# Mutations in a minibinder against a Chryseobacterium nuclease

The target is a Chryseobacterium nuclease of the HNH/ENDO VII superfamily with a conserved AHH motif, or possibly one domain of it.

Target sequence: MAKEFEQAHHLIPIELITNQKVGEFIRKAINGGFEFNGKINAKWLKQFSSKFEHLKDGVHASHPQYTNRVVDFIENTVKTELGKSLSQVSKQEAKEVLEIVSQSLDEIITVNKNMKINDIIF

Starting binder, the initial reference: SEDRRARLRAFAGYRTIRNQMEASGFPEEALAEYRSIYEEMTSGGDYAKRFGDREFREAVIRLIRESAADPDIAETLASLAELYFRV

Modelled complex:
């Protein structure tokens, strides 16, 4: 029986594909070639049994604050660096934004490996 | 384009580190200095070459280490700066 194991985690969470704020943008990026289910958007996180839930180290768990911060990250990146509304961004630009956001999330989680992802500020 | 991707990555690094500095209680002077370093680095538009600039990376890491009250926080943010600004 494994007390500690890893599960694949979508860096940009799957629930955002239907999110009211960024869902259309993410679907546009996918149409532009963003590999949402590919390695670029995947990270293996440690997960403990429920018995050790309070001792999580970078463990995949319920993460509503993380998800909200990812939404803000996407929106702020587009606004600041492209100067466009999400609807005005081309599918190629949307792909590039998500690739950079996924890369950044991977690095942020790696550096903060001893924290729950929901607690990581970004 | 290569320049656009470097711009996006530079902003991602700036935003992430700034937000963590703010959440960790860094003084406003440190946040302002970090913004000044970022704006100087991104002026002129040659992001692909400047983003990996050793002098920029070292300036950011020095600022973090000088301004953090907690050495564990300083090392976490310094590690993040190393990742973002490594060529």
């Amino acid at each position: 029986m494994a007390k500690e194991f890893e599960q694949a985690h979508h860096l940009i969470p799957i629930e955002l594909i239907t999110n009211q704020k960024v869902g259309e943008f993410i679907r546009k990026a996918i149409n532009g070639g963003f590999e949402f289910n590919g390695k670029i958007n995947a990270k293996w996180l440690k997960q403990f049994s429920s018995k050790f839930e309070h001792l999580k180290d970078g463990v995949h768990a319920s993460h509503p604050q993380y998800t909200n911060r990812v939404v803000d990250f996407i929106e702020n990146t587009v606004k600041t660096e492209l100067g466009k509304s999400l609807s005005q961004v081309s599918k190629q630009e949307a792909k590039e934004v998500l690739e950079i956001v996924s890369q950044s999330l991977d690095e942020i989680i790696t550096v903060n490996k001893n924290m729950k992802i929901n607690d990581i500020i970004f | 384009s290569e320049d656009r991707r470097a711009r996006l990555r530079a902003f991602a690094g700036y935003r992430t580190i700034r937000n963590q500095m703010e959440a960790s209680g860094f003084p406003e002077e440190a946040l302002a200095e970090y913004r000044s370093i970022y704006e100087e680095m991104t002026s002129g538009g040659d992001y692909a070459k400047r983003f990996g600039d050793r002098e920029f990376r070292e300036a950011v890491i020095r600022l973090i280490r000088e301004s953090a009250a907690d050495p564990d926080i300083a090392e976490t943010l310094a590690s993040l700066a190393e990742l973002y600004f490594r060529v």

All structures and effects described here are model predictions, and none has been checked by experiment.

## Arg15Asn, Gln20Asp and Leu83Met

Together, Arg15Asn, Gln20Asp and Leu83Met are predicted to weaken binding greatly. In the reference, binder Arg15 and Gln20, both in helix 1, hydrogen-bond to the backbone of target Phe122 and Ile121, respectively, while binder Leu83 in helix 5 rests against target Glu107. The shorter Asn and Asp may not reach that backbone, but the mutant cannot be placed reliably and the individual effects are unresolved.

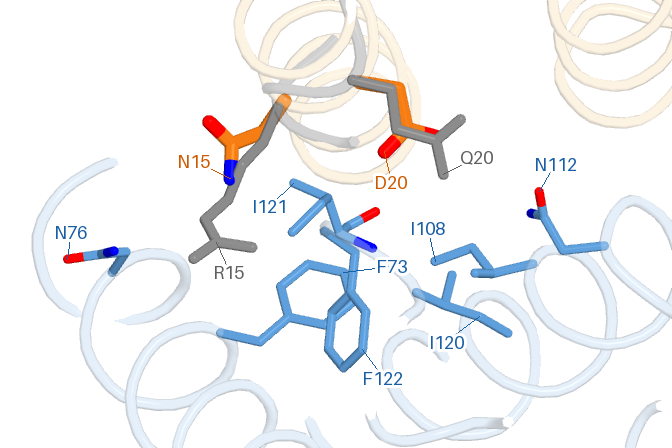
Arg15Asn and Gln20Asp, overlaid on the earlier design's pose near target Phe73, Ile121 and Phe122, with old side chains gray, new ones orange and target residues blue. Dashes in these pictures mark polar contacts in a single prediction; the discussion ignores those that don't recur across predictions.

## Arg5Gly

With Arg5Gly, computed binding falls steeply. Binder Arg5, early in helix 1, forms a salt bridge with target Glu99, whereas the mutant has no dependable bound arrangement. Glycine removes the charge and favors helices poorly, and either change could contribute.

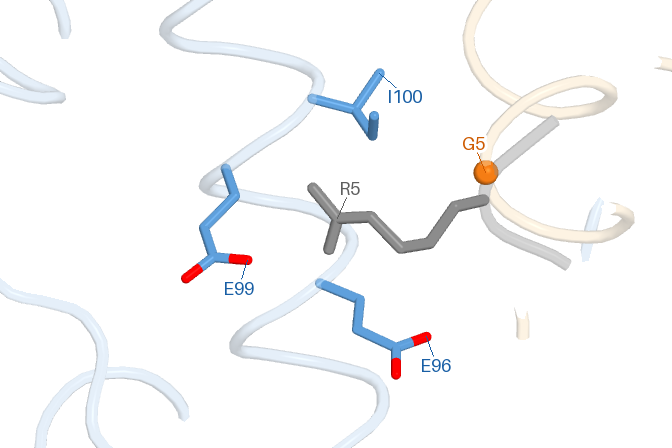
Arg5Gly beside target Glu96, Glu99 and Ile100.

## Arg7Phe, Arg9Ser and Arg15Lys

The mutant combining Arg7Phe, Arg9Ser and Arg15Lys is much less likely to bind, by the model. In the reference, binder Arg7 and Arg9 pair with target Glu81 and Glu107, respectively, and binder Arg15 lies against target Phe73. Phe and Ser cannot form salt bridges, which may explain why the model finds no convincing complex, although a cost from Lys15 cannot be excluded.

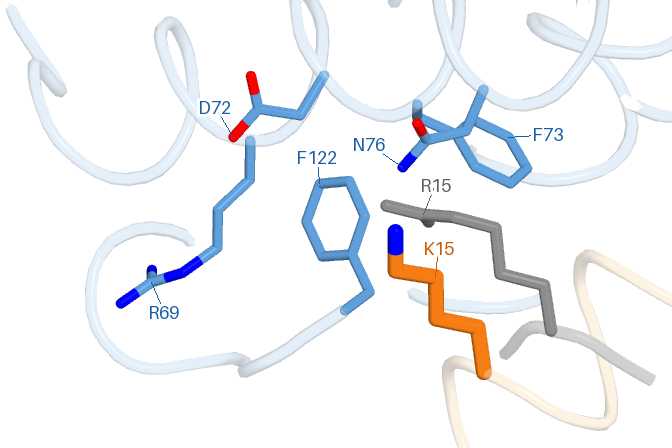
Arg15Lys near target Asp72, Phe73, Asn76 and Phe122.

## Phe11Tyr

Phe11Tyr is predicted to strengthen binding, and the mutant becomes the reference. Both rings, projecting from helix 1, lie against target Asn76, Thr77, Thr80 and Glu81. A hydroxyl may suit this polar helical surface, but the contact partners are unchanged and do not explain the gain.

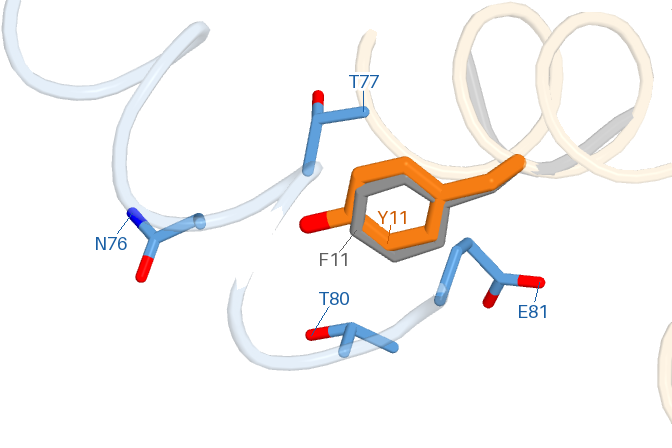
Phe11Tyr with target Asn76, Thr77, Thr80 and Glu81.

## Arg5Asn

Computed binding drops sharply with Arg5Asn. In the reference, binder Arg5 presses against target Glu96 and pairs with Glu99, despite the like charge of target Lys95 nearby. Asn only grazes target Glu96 and Ile100, and binder Tyr38 loses a hydrogen bond to target Glu81. Together with the glycine mutant, this suggests that the position needs a long, positive side chain.

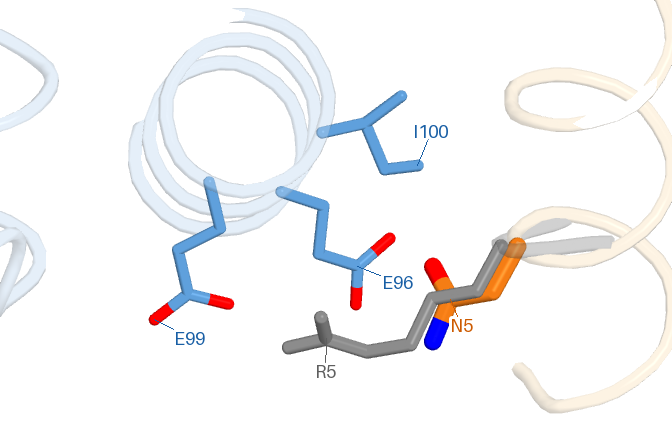
Arg5Asn near target Glu96, Glu99 and Ile100.

## Tyr11Arg

Tyr11Arg makes the binder far less likely to bind, by the model. Arginine gains a hydrogen bond to target Thr80 and a salt bridge with Glu81, but gives up the ring's packing against target Asn76 and Thr77. Binder Ser1, Arg4 and Arg5 also lose contacts with target Glu93 or Glu96. The new polar bonds apparently cannot replace a broad aromatic surface.

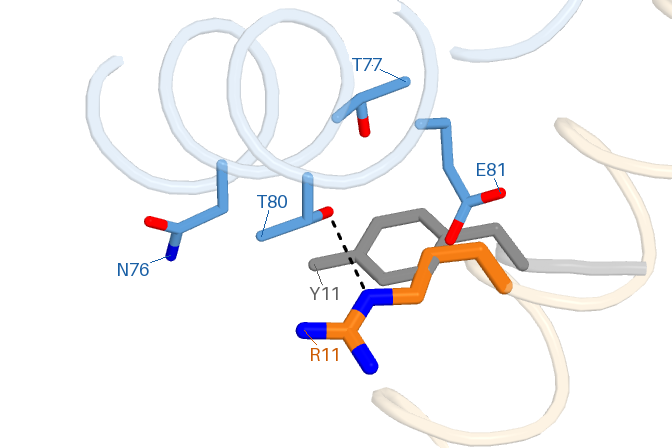
Tyr11Arg beside target Asn76, Thr77, Thr80 and Glu81.

## Gln20Glu

A large loss of binding is predicted for Gln20Glu. Binder Gln20 touches Ile121, in the target's C-terminal loop, and hydrogen-bonds to its backbone; Glu keeps only the packing. The amide probably donates to a backbone carbonyl, which a carboxylate cannot do, and negative charge may be unwelcome so near the end of the target chain.

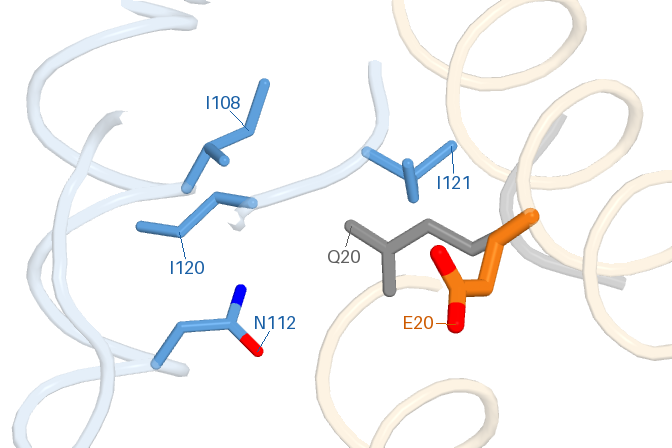
Gln20Glu near target Asn112, Ile120 and Ile121.

## Leu8Ile

Leu8Ile lowers computed binding. Binder Leu8, in helix 1, nestles among target Glu81, Glu96, Val97 and Ile100. Ile touches target Thr77 instead of Glu96 and Val97, and binder Tyr84 loses its hydrogen bond to target Ser104. Branching closer to the backbone may fit this site less well in the present reference.

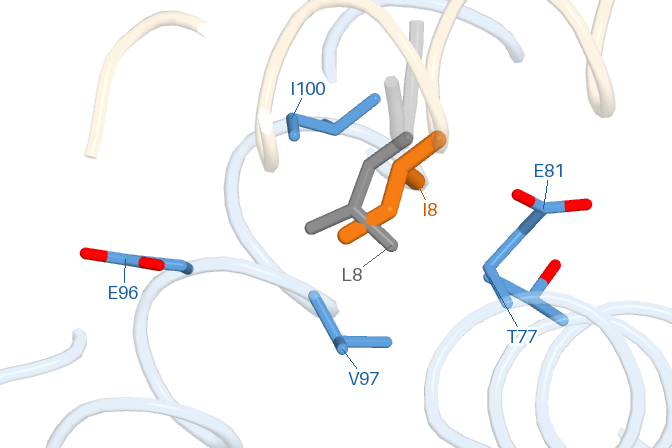
Leu8Ile among target Thr77, Glu81, Glu96, Val97 and Ile100.

## Tyr11Leu

The Tyr11Leu mutant is predicted to bind much more weakly. The binder's ring spans the target helix from Asn76 to Glu81, whereas with Leu the model cannot settle on a placement. Hydrophobicity alone seems insufficient, and the ring's size and flatness probably matter.

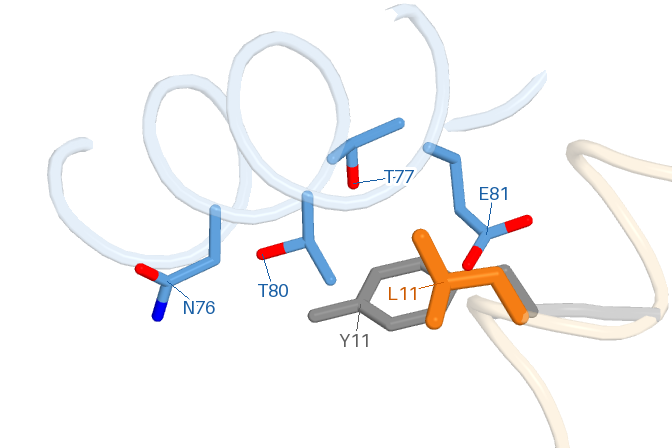
Tyr11Leu near target Asn76, Thr77, Thr80 and Glu81.

## Asn19Phe

By the model, Asn19Phe makes binding less likely. Binder Asn19, in helix 1, touches target Phe122 and hydrogen-bonds to its backbone. Phe preserves the packing but cannot make that bond, and the bond from binder Tyr38 to target Glu81 also disappears. A polar partner for the backbone seems more useful here than another ring.

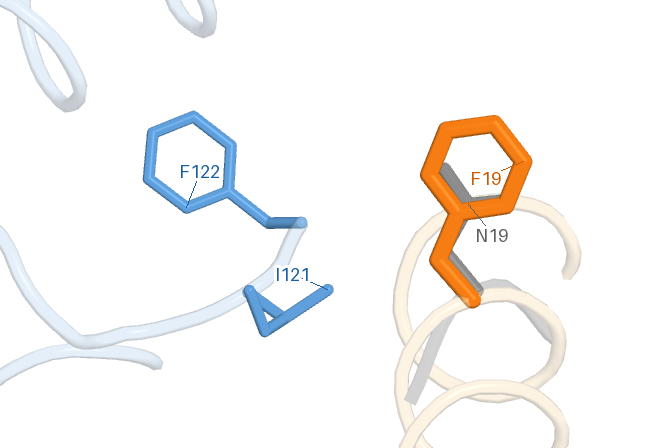
Asn19Phe beside target Ile121 and Phe122.

## Thr76Arg

Computed binding goes up with Thr76Arg, which is carried into the reference. Binder Thr76, in helix 5, scarcely reaches target Val111 and Asn112, while Arg lies against Val111 and hydrogen-bonds to Asn112. Binder Leu80 also gains contact with target Glu107. The longer side chain plausibly helps this reference by closing a gap at the edge of the interface.

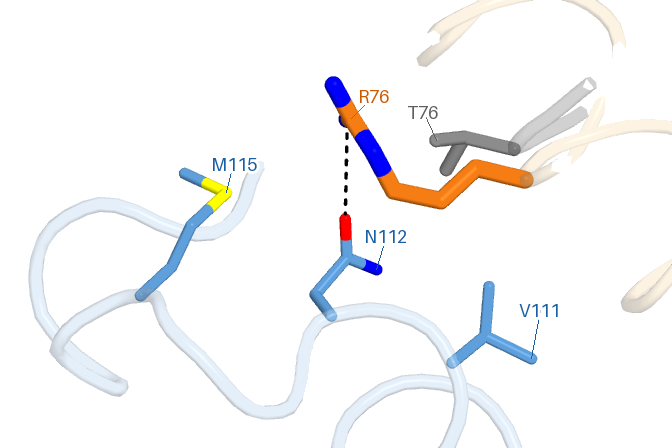
Thr76Arg near target Val111, Asn112 and Met115.

## Arg9Lys

Arg9Lys is predicted to weaken binding. Lys retains this helix 1 position's salt bridge with target Glu107 but loses the packing against target Gln103. Binder Thr16, Leu80 and Tyr84 also lose contacts with target Phe73, Glu107 and Ser104, respectively. Conserving the charge does not appear to conserve the fit among these neighbors.

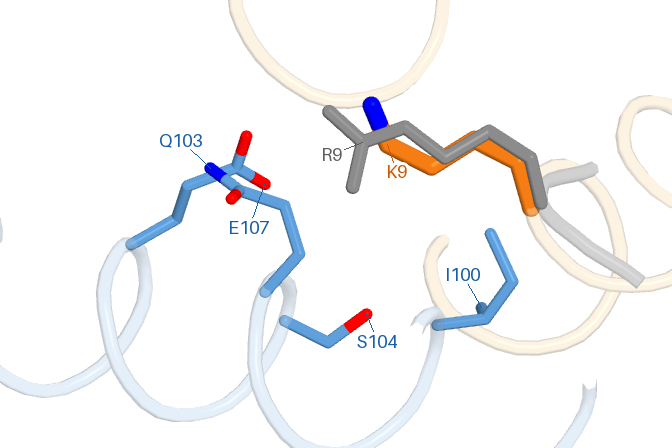
Arg9Lys with target Ile100, Gln103, Ser104 and Glu107.

## Leu8Tyr

With Leu8Tyr, binding becomes far less likely in the model. Tyr keeps the leucine's partners and adds target Leu82, but binder Arg4 loses contact with target Leu82 and Glu93, and binder Arg9 with target Gln103. Although helix 5 gains contacts, the bulky ring may disturb how helix 1 sits.

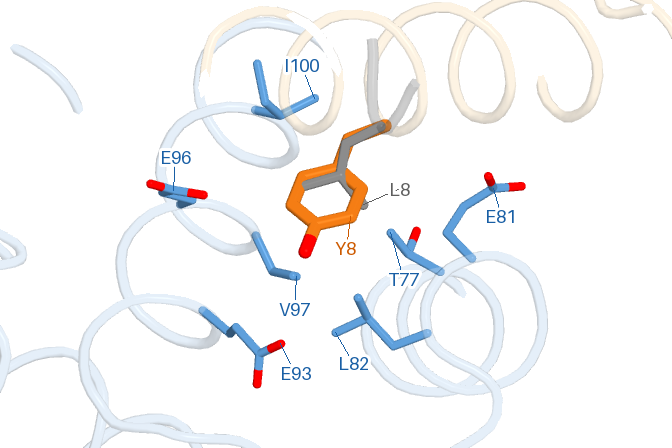
Leu8Tyr among target Glu81, Leu82, Glu96, Val97 and Ile100.

## Tyr11Ala

Tyr11Ala causes a large fall in computed binding. Ala touches only target Glu81, giving up the ring's contacts with Asn76, Thr77 and Thr80. Binder Arg15 picks up target Asn76, but the start of the binder loses contacts with target Glu93 and Glu96. As with Arg and Leu, the absence of an aromatic ring is the likely cause.

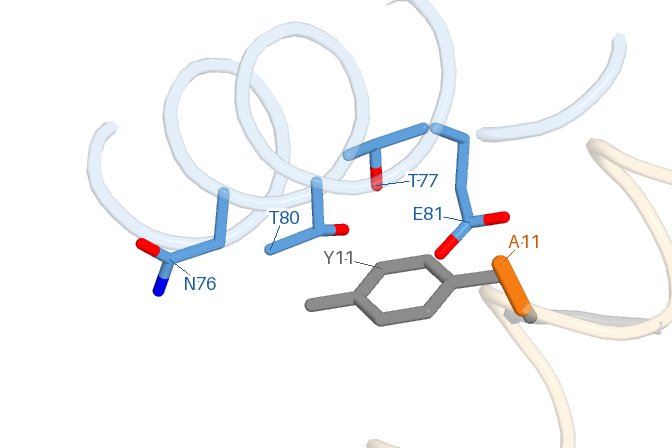
Tyr11Ala beside target Asn76, Thr77, Thr80 and Glu81.

## Arg9Lys, Ala12Gln and Tyr84Met

The combination of Arg9Lys, Ala12Gln and Tyr84Met is predicted to strengthen binding greatly, and all three enter the reference. Binder Ala12, in helix 1, touches only target Phe73. Gln extends to target Ile100, Val101 and Ser104 as well, and hydrogen-bonds to Thr77 and Ser104. In helix 5, binder Met84 gives up the tyrosine's hydrogen bond to target Ser104 but packs against both Ser104 and Ile108. Binder Lys9 keeps target Gln103 and Glu107 and adds Ile100.

Elsewhere, binder Arg4 and Arg5 gain salt bridges with target Glu93 and Glu96, respectively, while binder Arg15 loses its bond to the backbone of target Phe122. Gln12 may fill unused space between the target's helices while satisfying their hydroxyl groups, but no mutant isolates its effect. Because Arg9Lys alone lowers computed binding, the gain probably depends on one or both of the other mutations.

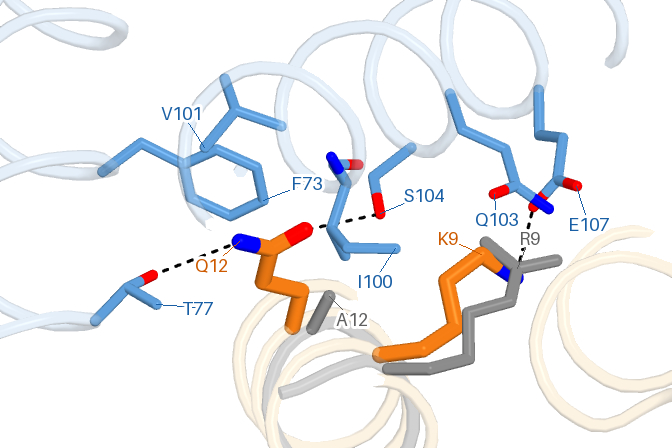
Ala12Gln and Arg9Lys with target Phe73, Thr77, Ile100, Val101, Ser104 and Glu107.

## Leu8Val, Lys9Asn and Gln20Leu

Computed binding declines steeply when Leu8Val, Lys9Asn and Gln20Leu are combined. Val is shorter than the leucine that reaches target Val97, Asn lacks the charge to pair with target Glu107, and Leu cannot hydrogen-bond to the backbone of target Ile121. Any of these could contribute, and the mutant yields no trustworthy complex to inspect.

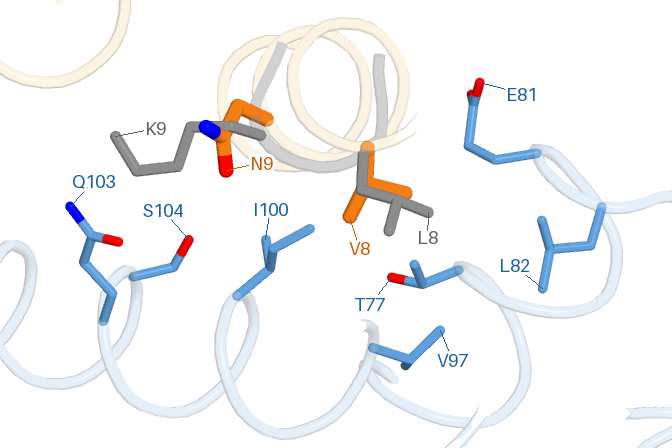
Leu8Val and Lys9Asn near target Glu81, Val97, Ile100 and Gln103.

## Leu8Ile with Lys9, Gln12, Arg76 and Met84 present

In this background, Leu8Ile leaves predicted binding essentially unchanged, and the reference keeps Leu. Ile again loses target Glu96 and Val97 while retaining Glu81 and Ile100, and binder Arg7 gains packing against target Glu81. The mutations acquired since the earlier Leu8Ile mutant may make the interface more tolerant of this shape.

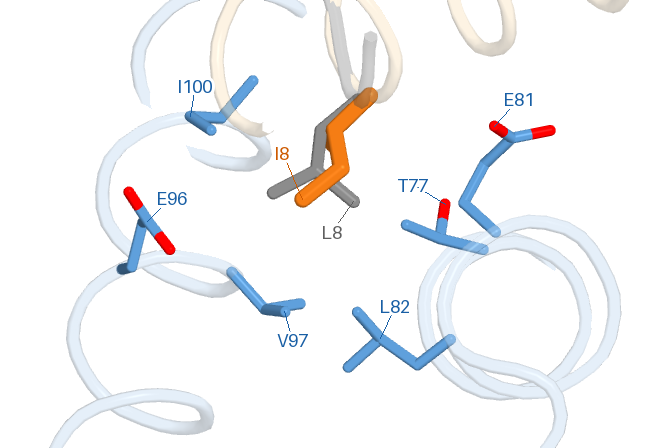
Leu8Ile beside target Glu81, Glu96, Val97 and Ile100.

## Arg76Thr

Reverting with Arg76Thr makes binding about equally likely, by the model, and the reference retains Arg. The hydrogen bond to target Asn112 disappears, and Thr only brushes target Val111 and Asn112. This peripheral bond seems to matter less once binder Lys9, Gln12 and Met84 are present.

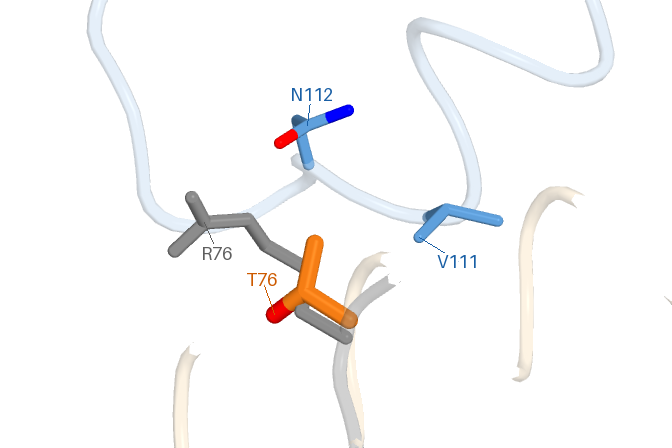
Arg76Thr near target Val111 and Asn112.

## The best design and what the target favors

The best design carries Arg9Lys, Phe11Tyr, Ala12Gln, Thr76Arg and Tyr84Met. It is predicted to bind far better than the starting binder, with a confidently modelled interface.

Final sequence: SEDRRARLKAYQGYRTIRNQMEASGFPEEALAEYRSIYEEMTSGGDYAKRFGDREFREAVIRLIRESAADPDIAERLASLAELMFRV

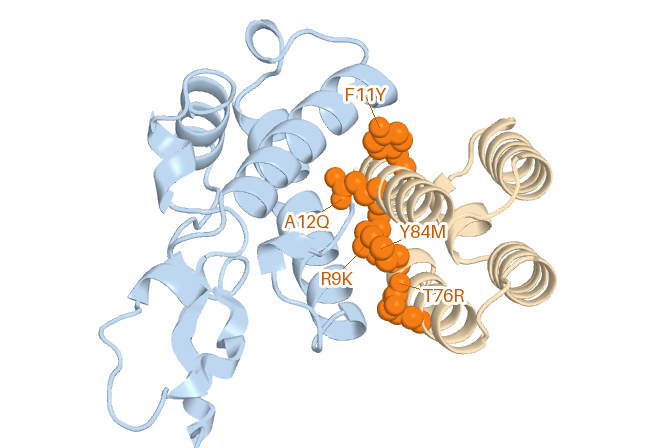
The final complex, with the target pale blue, the binder pale orange and side chains that differ from the start shown as orange spheres.

The predictions favor a binder whose helix 1 carries most of the interface, with positive side chains facing the target's glutamates. Arg at binder position 5, paired with target Glu96 and Glu99, has the most direct support. Binder Arg4, Arg7 and Lys9 add salt bridges with target Glu93, Glu81 and Glu107, respectively.

Binder position 11 favors an aromatic ring, preferably Tyr, across target Asn76, Thr77, Thr80 and Glu81. Position 8 favors a medium-sized aliphatic residue against target Ile100, with Leu the safer choice and Ile tolerated in the final background. Amides at binder positions 19 and 20 suit the backbone of target Phe122 and Ile121. Binder Gln12, bonded to target Thr77 and Ser104, and Met84, against target Ser104 and Ile108, are favored as a set with Lys9. In helix 5, binder Leu80 and Leu83 also cover target Val111, while Arg76 appears optional in the final design.

The predictions argue against Gly or Asn at binder position 5, Tyr at 8, Arg, Leu or Ala at 11, Phe at 19 and Glu at 20. They also caution against judging a mutation by its added contacts alone, or assuming that its effect carries over from one background to another.